The target is the magnesium and cobalt efflux protein CorC, from Pseudomonadota.

Target sequence: MKLFDKKVWQEFFAAPINNRKDLFEVIKKAANSNVFDKDSLPLIEAVLQFGDMRAKDILLPRHEVDIIDLNNPIEDIIRLIIDTGHSRFPVIDGDVNDIVGIFHSKDIVGYIANPEEFDLRSLLRQPMFIPDMKPLDSLLYEMRVKHSHMAIVVDEFTNISGIVTLEMIVEQIVGEIDDEHDSIDGEHSIVELSNGVFRIKGHCGLEQFNNMSGLFWSDNKVESVGGFVAKKLGRIPQTNEKLLLEGCQVEIVNADSRKINTLVIHVVS

Starting binder sequence: MPETRREIIREVIEIFDELSELVDREAPPEEVEAVARRRRPRSLRKRFAVLGLMMESIPEDNPYFREYLEVLFRVFFGDN

Predicted starting complex, target first:
Amino acid sequence: MKLFDKKVWQEFFAAPINNRKDLFEVIKKAANSNVFDKDSLPLIEAVLQFGDMRAKDILLPRHEVDIIDLNNPIEDIIRLIIDTGHSRFPVIDGDVNDIVGIFHSKDIVGYIANPEEFDLRSLLRQPMFIPDMKPLDSLLYEMRVKHSHMAIVVDEFTNISGIVTLEMIVEQIVGEIDDEHDSIDGEHSIVELSNGVFRIKGHCGLEQFNNMSGLFWSDNKVESVGGFVAKKLGRIPQTNEKLLLEGCQVEIVNADSRKINTLVIHVVS
Amino acid sequence: MPETRREIIREVIEIFDELSELVDREAPPEEVEAVARRRRPRSLRKRFAVLGLMMESIPEDNPYFREYLEVLFRVFFGDN
């Protein structure tokens, strides 16, 4: 399927494009003119919304960040690297509010080669600090210029709010694509196990859930079942947690620190 | 074999970094075109992700701003 016909593309670029805003208007016009197929519209919208986002909108909160402390035994540091699989770690020296550097996990091979002379502090890279209000386009530019894929986000009091990585930025766009794949499997995003008992993927749309369950869950800003449950609780529940919510019994089959992945809902009638 | 989300993200970043290096040294648009054609992902999701990162990160005062973006759109989404 062709996303751009050459003649259509030439028409959209006939007007001067002198800045990023002009480019986005061209893309928006193309999207509104049905030049893009419907499978591509969520991807285009993700790209467009990205320009309006700031570091605070996507950051990984400080309490979820895996941090290396130089005062920990090297064995504990190695276990953290292995258990998490991260490529990069913020590093502190006892003070959780004072990032002294970034450690690239690949550099741990120096410990294997010569443990007695290994000096983790000497291998640290300079941290990049950004305010939480930093626009993501400015952050991308700074990451590119400084050749750094991790930024430490600070609030107005210079306390660490969290981190943003290039992987997280890509995930904002790619995640919308994976939701399209899940939508292709969407006939299985909600399955009735028995009368009134549903196994539901967290990304299942509220409209689909309502159609299947006979309920009328809705929210102005939330479109998924997992998001609705988390919002009503005001937190992300733990895996295996059992709840009463909106008159239903809800069992959390799987959740991580950021979202509910799978749940079972018993609709009591 | 289906690609994992991590593999997709890694490939997108690799392509973005390679294209960004060319943009940073103000390489001729023909060089960007050659790399874009060689690295063009098969999947639409990866193409949109790379394009989105490039659109957001190419400086507006780069002398090839329009040409880089036209090249990337044409290569990733054009007939050629």

Every structure and binding outcome here is computed, not measured.

## Variant 1: L53Y

Binder L53, in helix 3, rests against target L140. Tyrosine here is predicted to weaken binding greatly, so the starting design remains the incumbent. The variant has no reliable pose and its contacts cannot be read, but the larger, more polar ring may not fit.

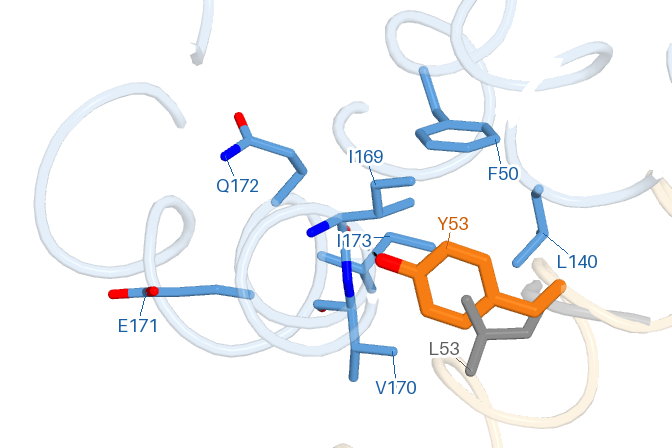
L53Y near target L140, V170 and I173, with the old side chain gray, the new one orange and target residues blue. These views use one predicted model apiece and draw its polar contacts as dashes; the text counts only contacts that most of the models share.

## Variant 2: D24N

In binder helix 1, D24 packs against target R144 and forms a salt bridge with it. The mutation is predicted to strengthen binding and is carried forward. N24 keeps the packing and hydrogen-bonds to R144, including its backbone. An amide can donate as well as accept hydrogen bonds, which may outweigh the lost charge.

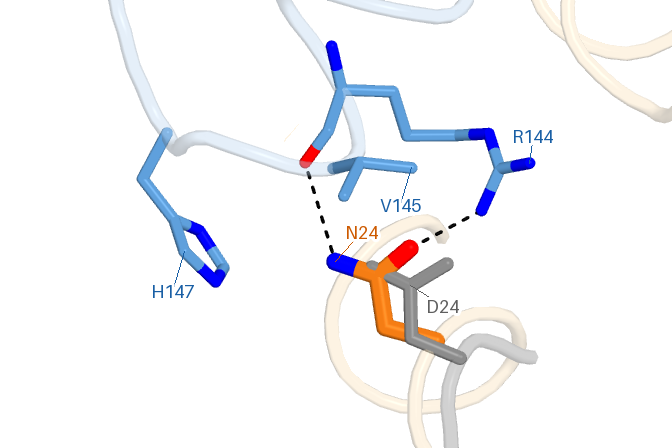
D24N with target R144, V145 and H147.

## Variant 3: E56Y

Binder E56, in helix 3, touches target F50 and salt-bridges to R20, but lies near the like-charged D137. Tyrosine is predicted to strengthen binding, giving a new incumbent. Y56 packs among target R20, F24, V47, F50, G51 and D137, and hydrogen-bonds to the backbone of V47, L48 and G51. It probably helps by filling this pocket, anchoring its hydroxyl and removing the repulsion.

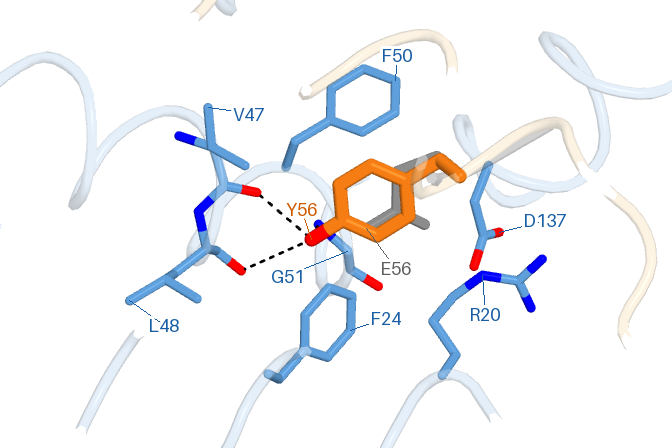
E56Y with target R20, F24, V47, F50, G51 and D137.

## Variant 4: E60W

Binder loop residue E60 lies against target N19 and R20, making a salt bridge to R20 and a hydrogen bond to its backbone. The prediction is weaker binding, and the incumbent stays. W60 only grazes target N18, so its bulk seems to offer little in return for the lost polar contacts.

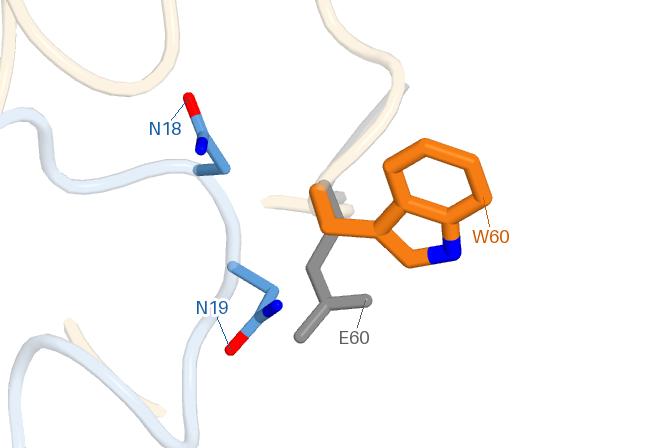
E60W near target N18 and N19, with the old binder overlaid on the new pose.

## Variant 5: T4I and F77V

Binder T4, in a loop, brushes target D179, while F77 in helix 4 packs against target F4. Together the mutations are predicted to weaken binding, and both are dropped. I4 reaches target V191 and E192, and V77 shifts to L3 and W9. Valine may be too short to replace the ring, but the effects cannot be separated.

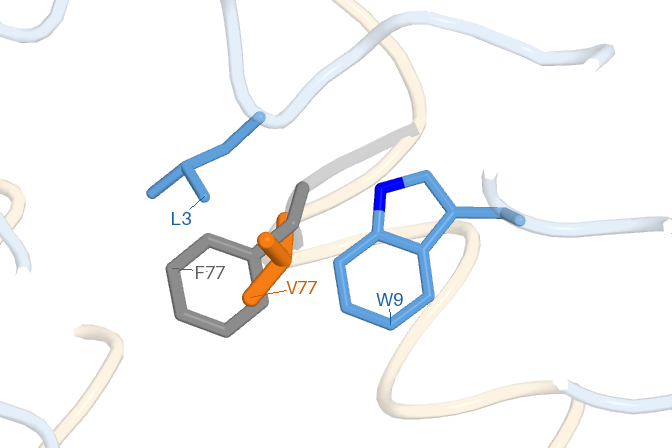
F77V near target L3 and W9, with the old binder overlaid on the new pose.

## Variant 6: I9L and V23A

In binder helix 1, I9 contacts target E167 and V170, and V23 skims R144. Predicted binding weakens, so neither mutation is kept. L9 moves toward target E171 and V174 while retaining V170, A23 makes no lasting contact, and binder F16 loses target L166. Either mutation could be disturbing how the helix sits.

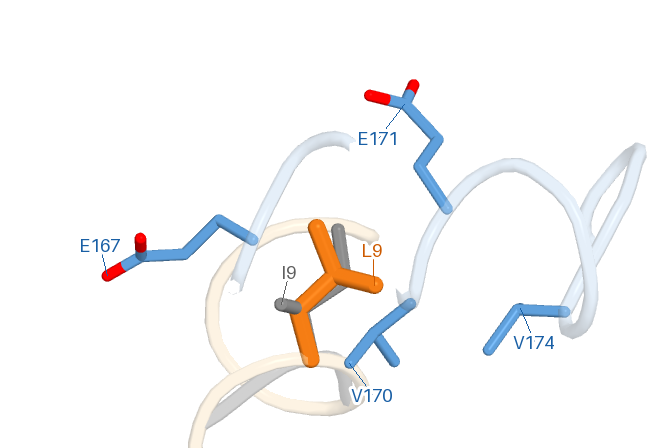
I9L near target E167, V170, E171 and V174, with the old binder overlaid on the new pose.

## Variant 7: R5G and F65L

Binder R5, in helix 1, salt-bridges to target E171 and touches I177 and D185, close to the like-charged K201. F65, in helix 4, lies on target N18 and N19. Predicted binding is essentially unchanged, and the incumbent stands. G5 makes a backbone hydrogen bond to target D182, and L65 just reaches N18. Both original side chains may be dispensable, unless the effects cancel.

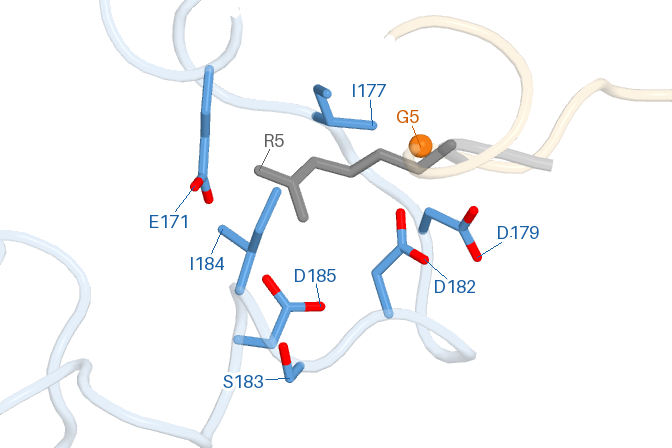
R5G with target E171, I177, D179 and D182.

## Variant 8: L53N

In the incumbent, binder L53 sits among target L140, V170 and I173. Asparagine is predicted to weaken binding sharply and is rejected. N53 retains only L140. Burying an amide among hydrocarbon side chains is probably costly, and the tyrosine result also suggests a site that needs a nonpolar residue of about leucine's size.

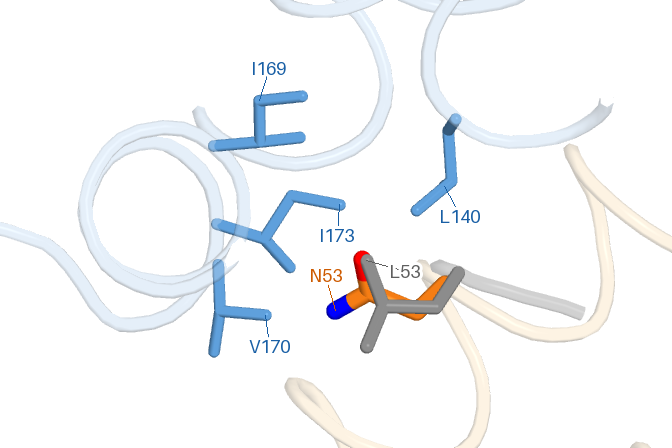
L53N with target L140, I169, V170 and I173.

## Variant 9: F77L

Binder F77 rests on target F4. Leucine leaves predicted binding about the same and is not adopted. L77 contacts both target L3 and F4, suggesting that a sizeable nonpolar side chain suffices without an aromatic ring.

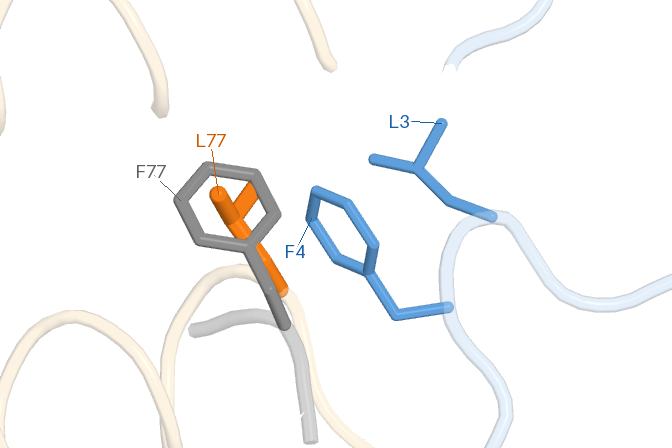
F77L with target L3 and F4.

## Variant 10: F48L

Binder F48, in helix 3, spans target L3, F36, S40, L43 and I44. No clear change in binding is predicted, so the incumbent holds. L48 keeps only L43 and I44, which may be the part of this patch that matters most.

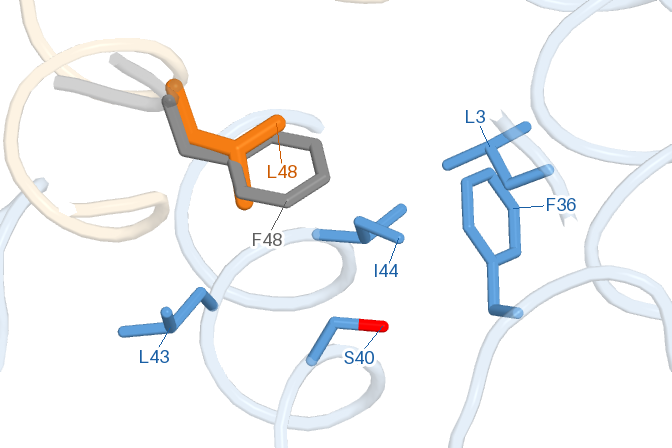
F48L with target L3, F36, S40, L43 and I44.

## Variant 11: F16E

Binder F16, in helix 1, packs against target L140, R144 and L166. Glutamate is predicted to weaken binding and is discarded. E16 gains a salt bridge to R144 but leaves both leucines, and binder N24 loses a hydrogen bond to R144. The charge pair apparently cannot repay the lost hydrophobic packing.

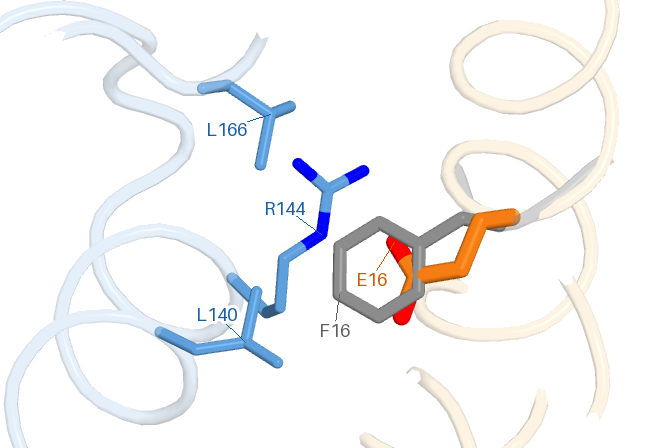
F16E with target L140, R144 and L166.

## Variant 12: R66Y and R74M

In binder helix 4, R66 hydrogen-bonds to the backbone of target F13 and touches I17, while R74 lies against W9. The pair leaves predicted binding much as it was, and neither is kept. Y66 hydrogen-bonds to the backbone of target I17, N18 and N19, and M74 stays on W9. The new contacts may simply substitute for the old.

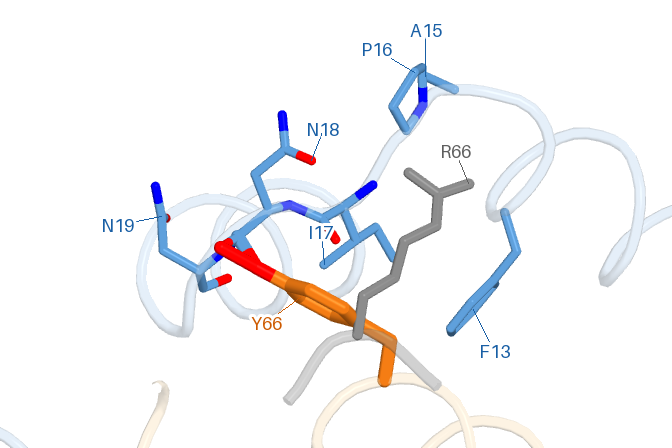
R66Y with target F13, I17, N18 and N19.

## Variant 13: I9A and F48Y

Binder I9 touches target E167 and V170, and F48 covers the patch around target L43 and I44. Weaker binding is predicted, leaving the incumbent in place. A9 keeps the same neighbours with less bulk, while Y48 loses target L3 and F36. Thinner packing or the added hydroxyl could be responsible, as neither mutation is tested alone.

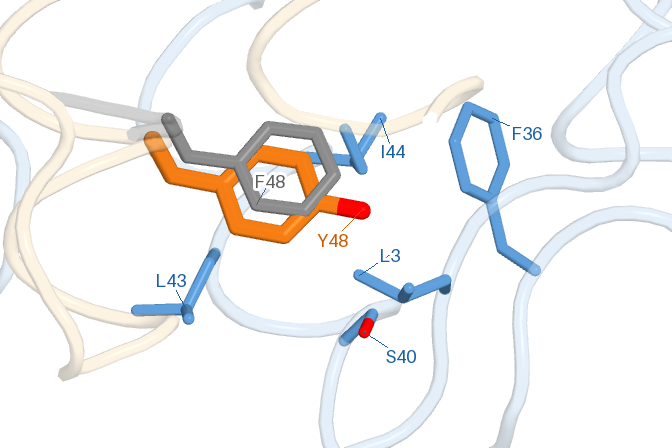
F48Y near target F36, S40, L43 and I44, with L3 also drawn.

## Variant 14: I13A

Binder I13, in helix 1, packs against target L166, E167 and V170. Alanine is predicted to weaken binding and is not retained. A13 reaches only L166, probably leaving a gap over V170.

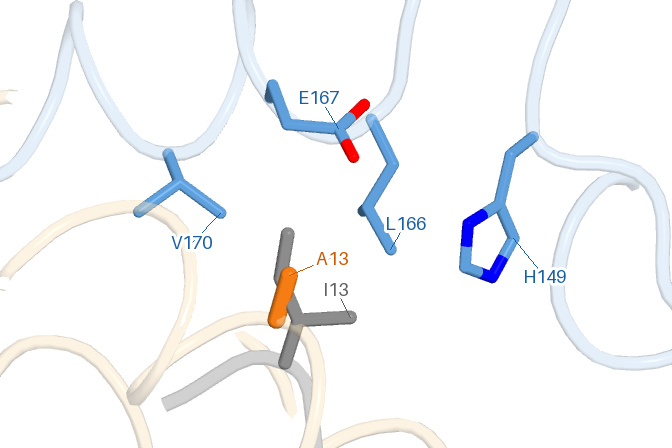
I13A with target H149, L166, E167 and V170.

## Variant 15: L51F and N62E

Neither binder L51, in helix 3, nor N62, in the following loop, makes a persistent target contact. The pair is predicted to strengthen binding and becomes the incumbent. F51 packs against target L23, and E62 forms a salt bridge with R144. Each adds a chemically complementary contact from an unused position, though their shares of the gain are unknown.

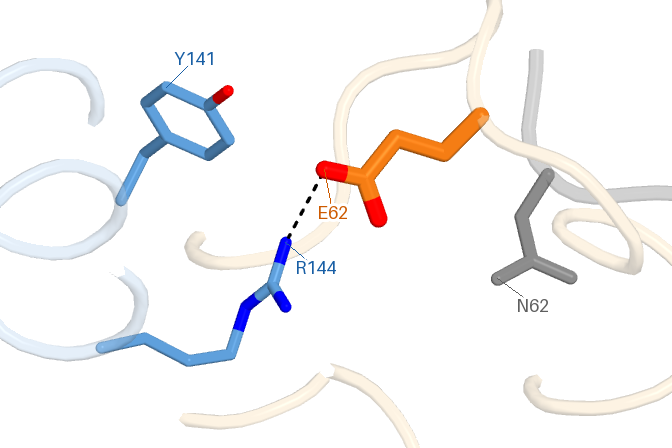
N62E with target Y141 and R144.

## Final design

The best design carries D24N, L51F, E56Y and N62E, and is predicted to bind far more strongly than the start, with a confidently modelled interface.

Final sequence: MPETRREIIREVIEIFDELSELVNREAPPEEVEAVARRRRPRSLRKRFAVFGLMMYSIPEDEPYFREYLEVLFRVFFGDN

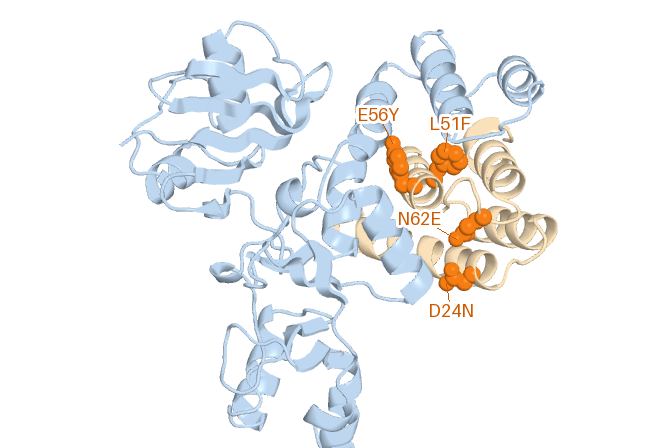
The final complex, with the target pale blue, the binder pale orange and side chains changed from the start as orange spheres.

## What the target wants

The predictions favor a hydrophobic centre. Binder L53 sits against target L140, V170 and I173, and both tyrosine and asparagine are heavily penalized there. Binder I13 and F16 cover the neighbouring surface around target L166, where shrinking the former or charging the latter is unfavorable. At binder position 56, tyrosine suits the pocket around target F24, V47 and F50 better than an acid beside D137.

Around target R144, the predictions favor an amide at binder position 24 and, as a pair, glutamate at 62 with phenylalanine at 51 reaching target L23. Binder position 60, beside target R20, does better with glutamate than tryptophan. Positions 48 and 77 accept leucine or phenylalanine, while 5, 65, 66 and 74 appear tolerant, though only in paired tests. Charge pairs are best added where they cost no hydrophobic packing.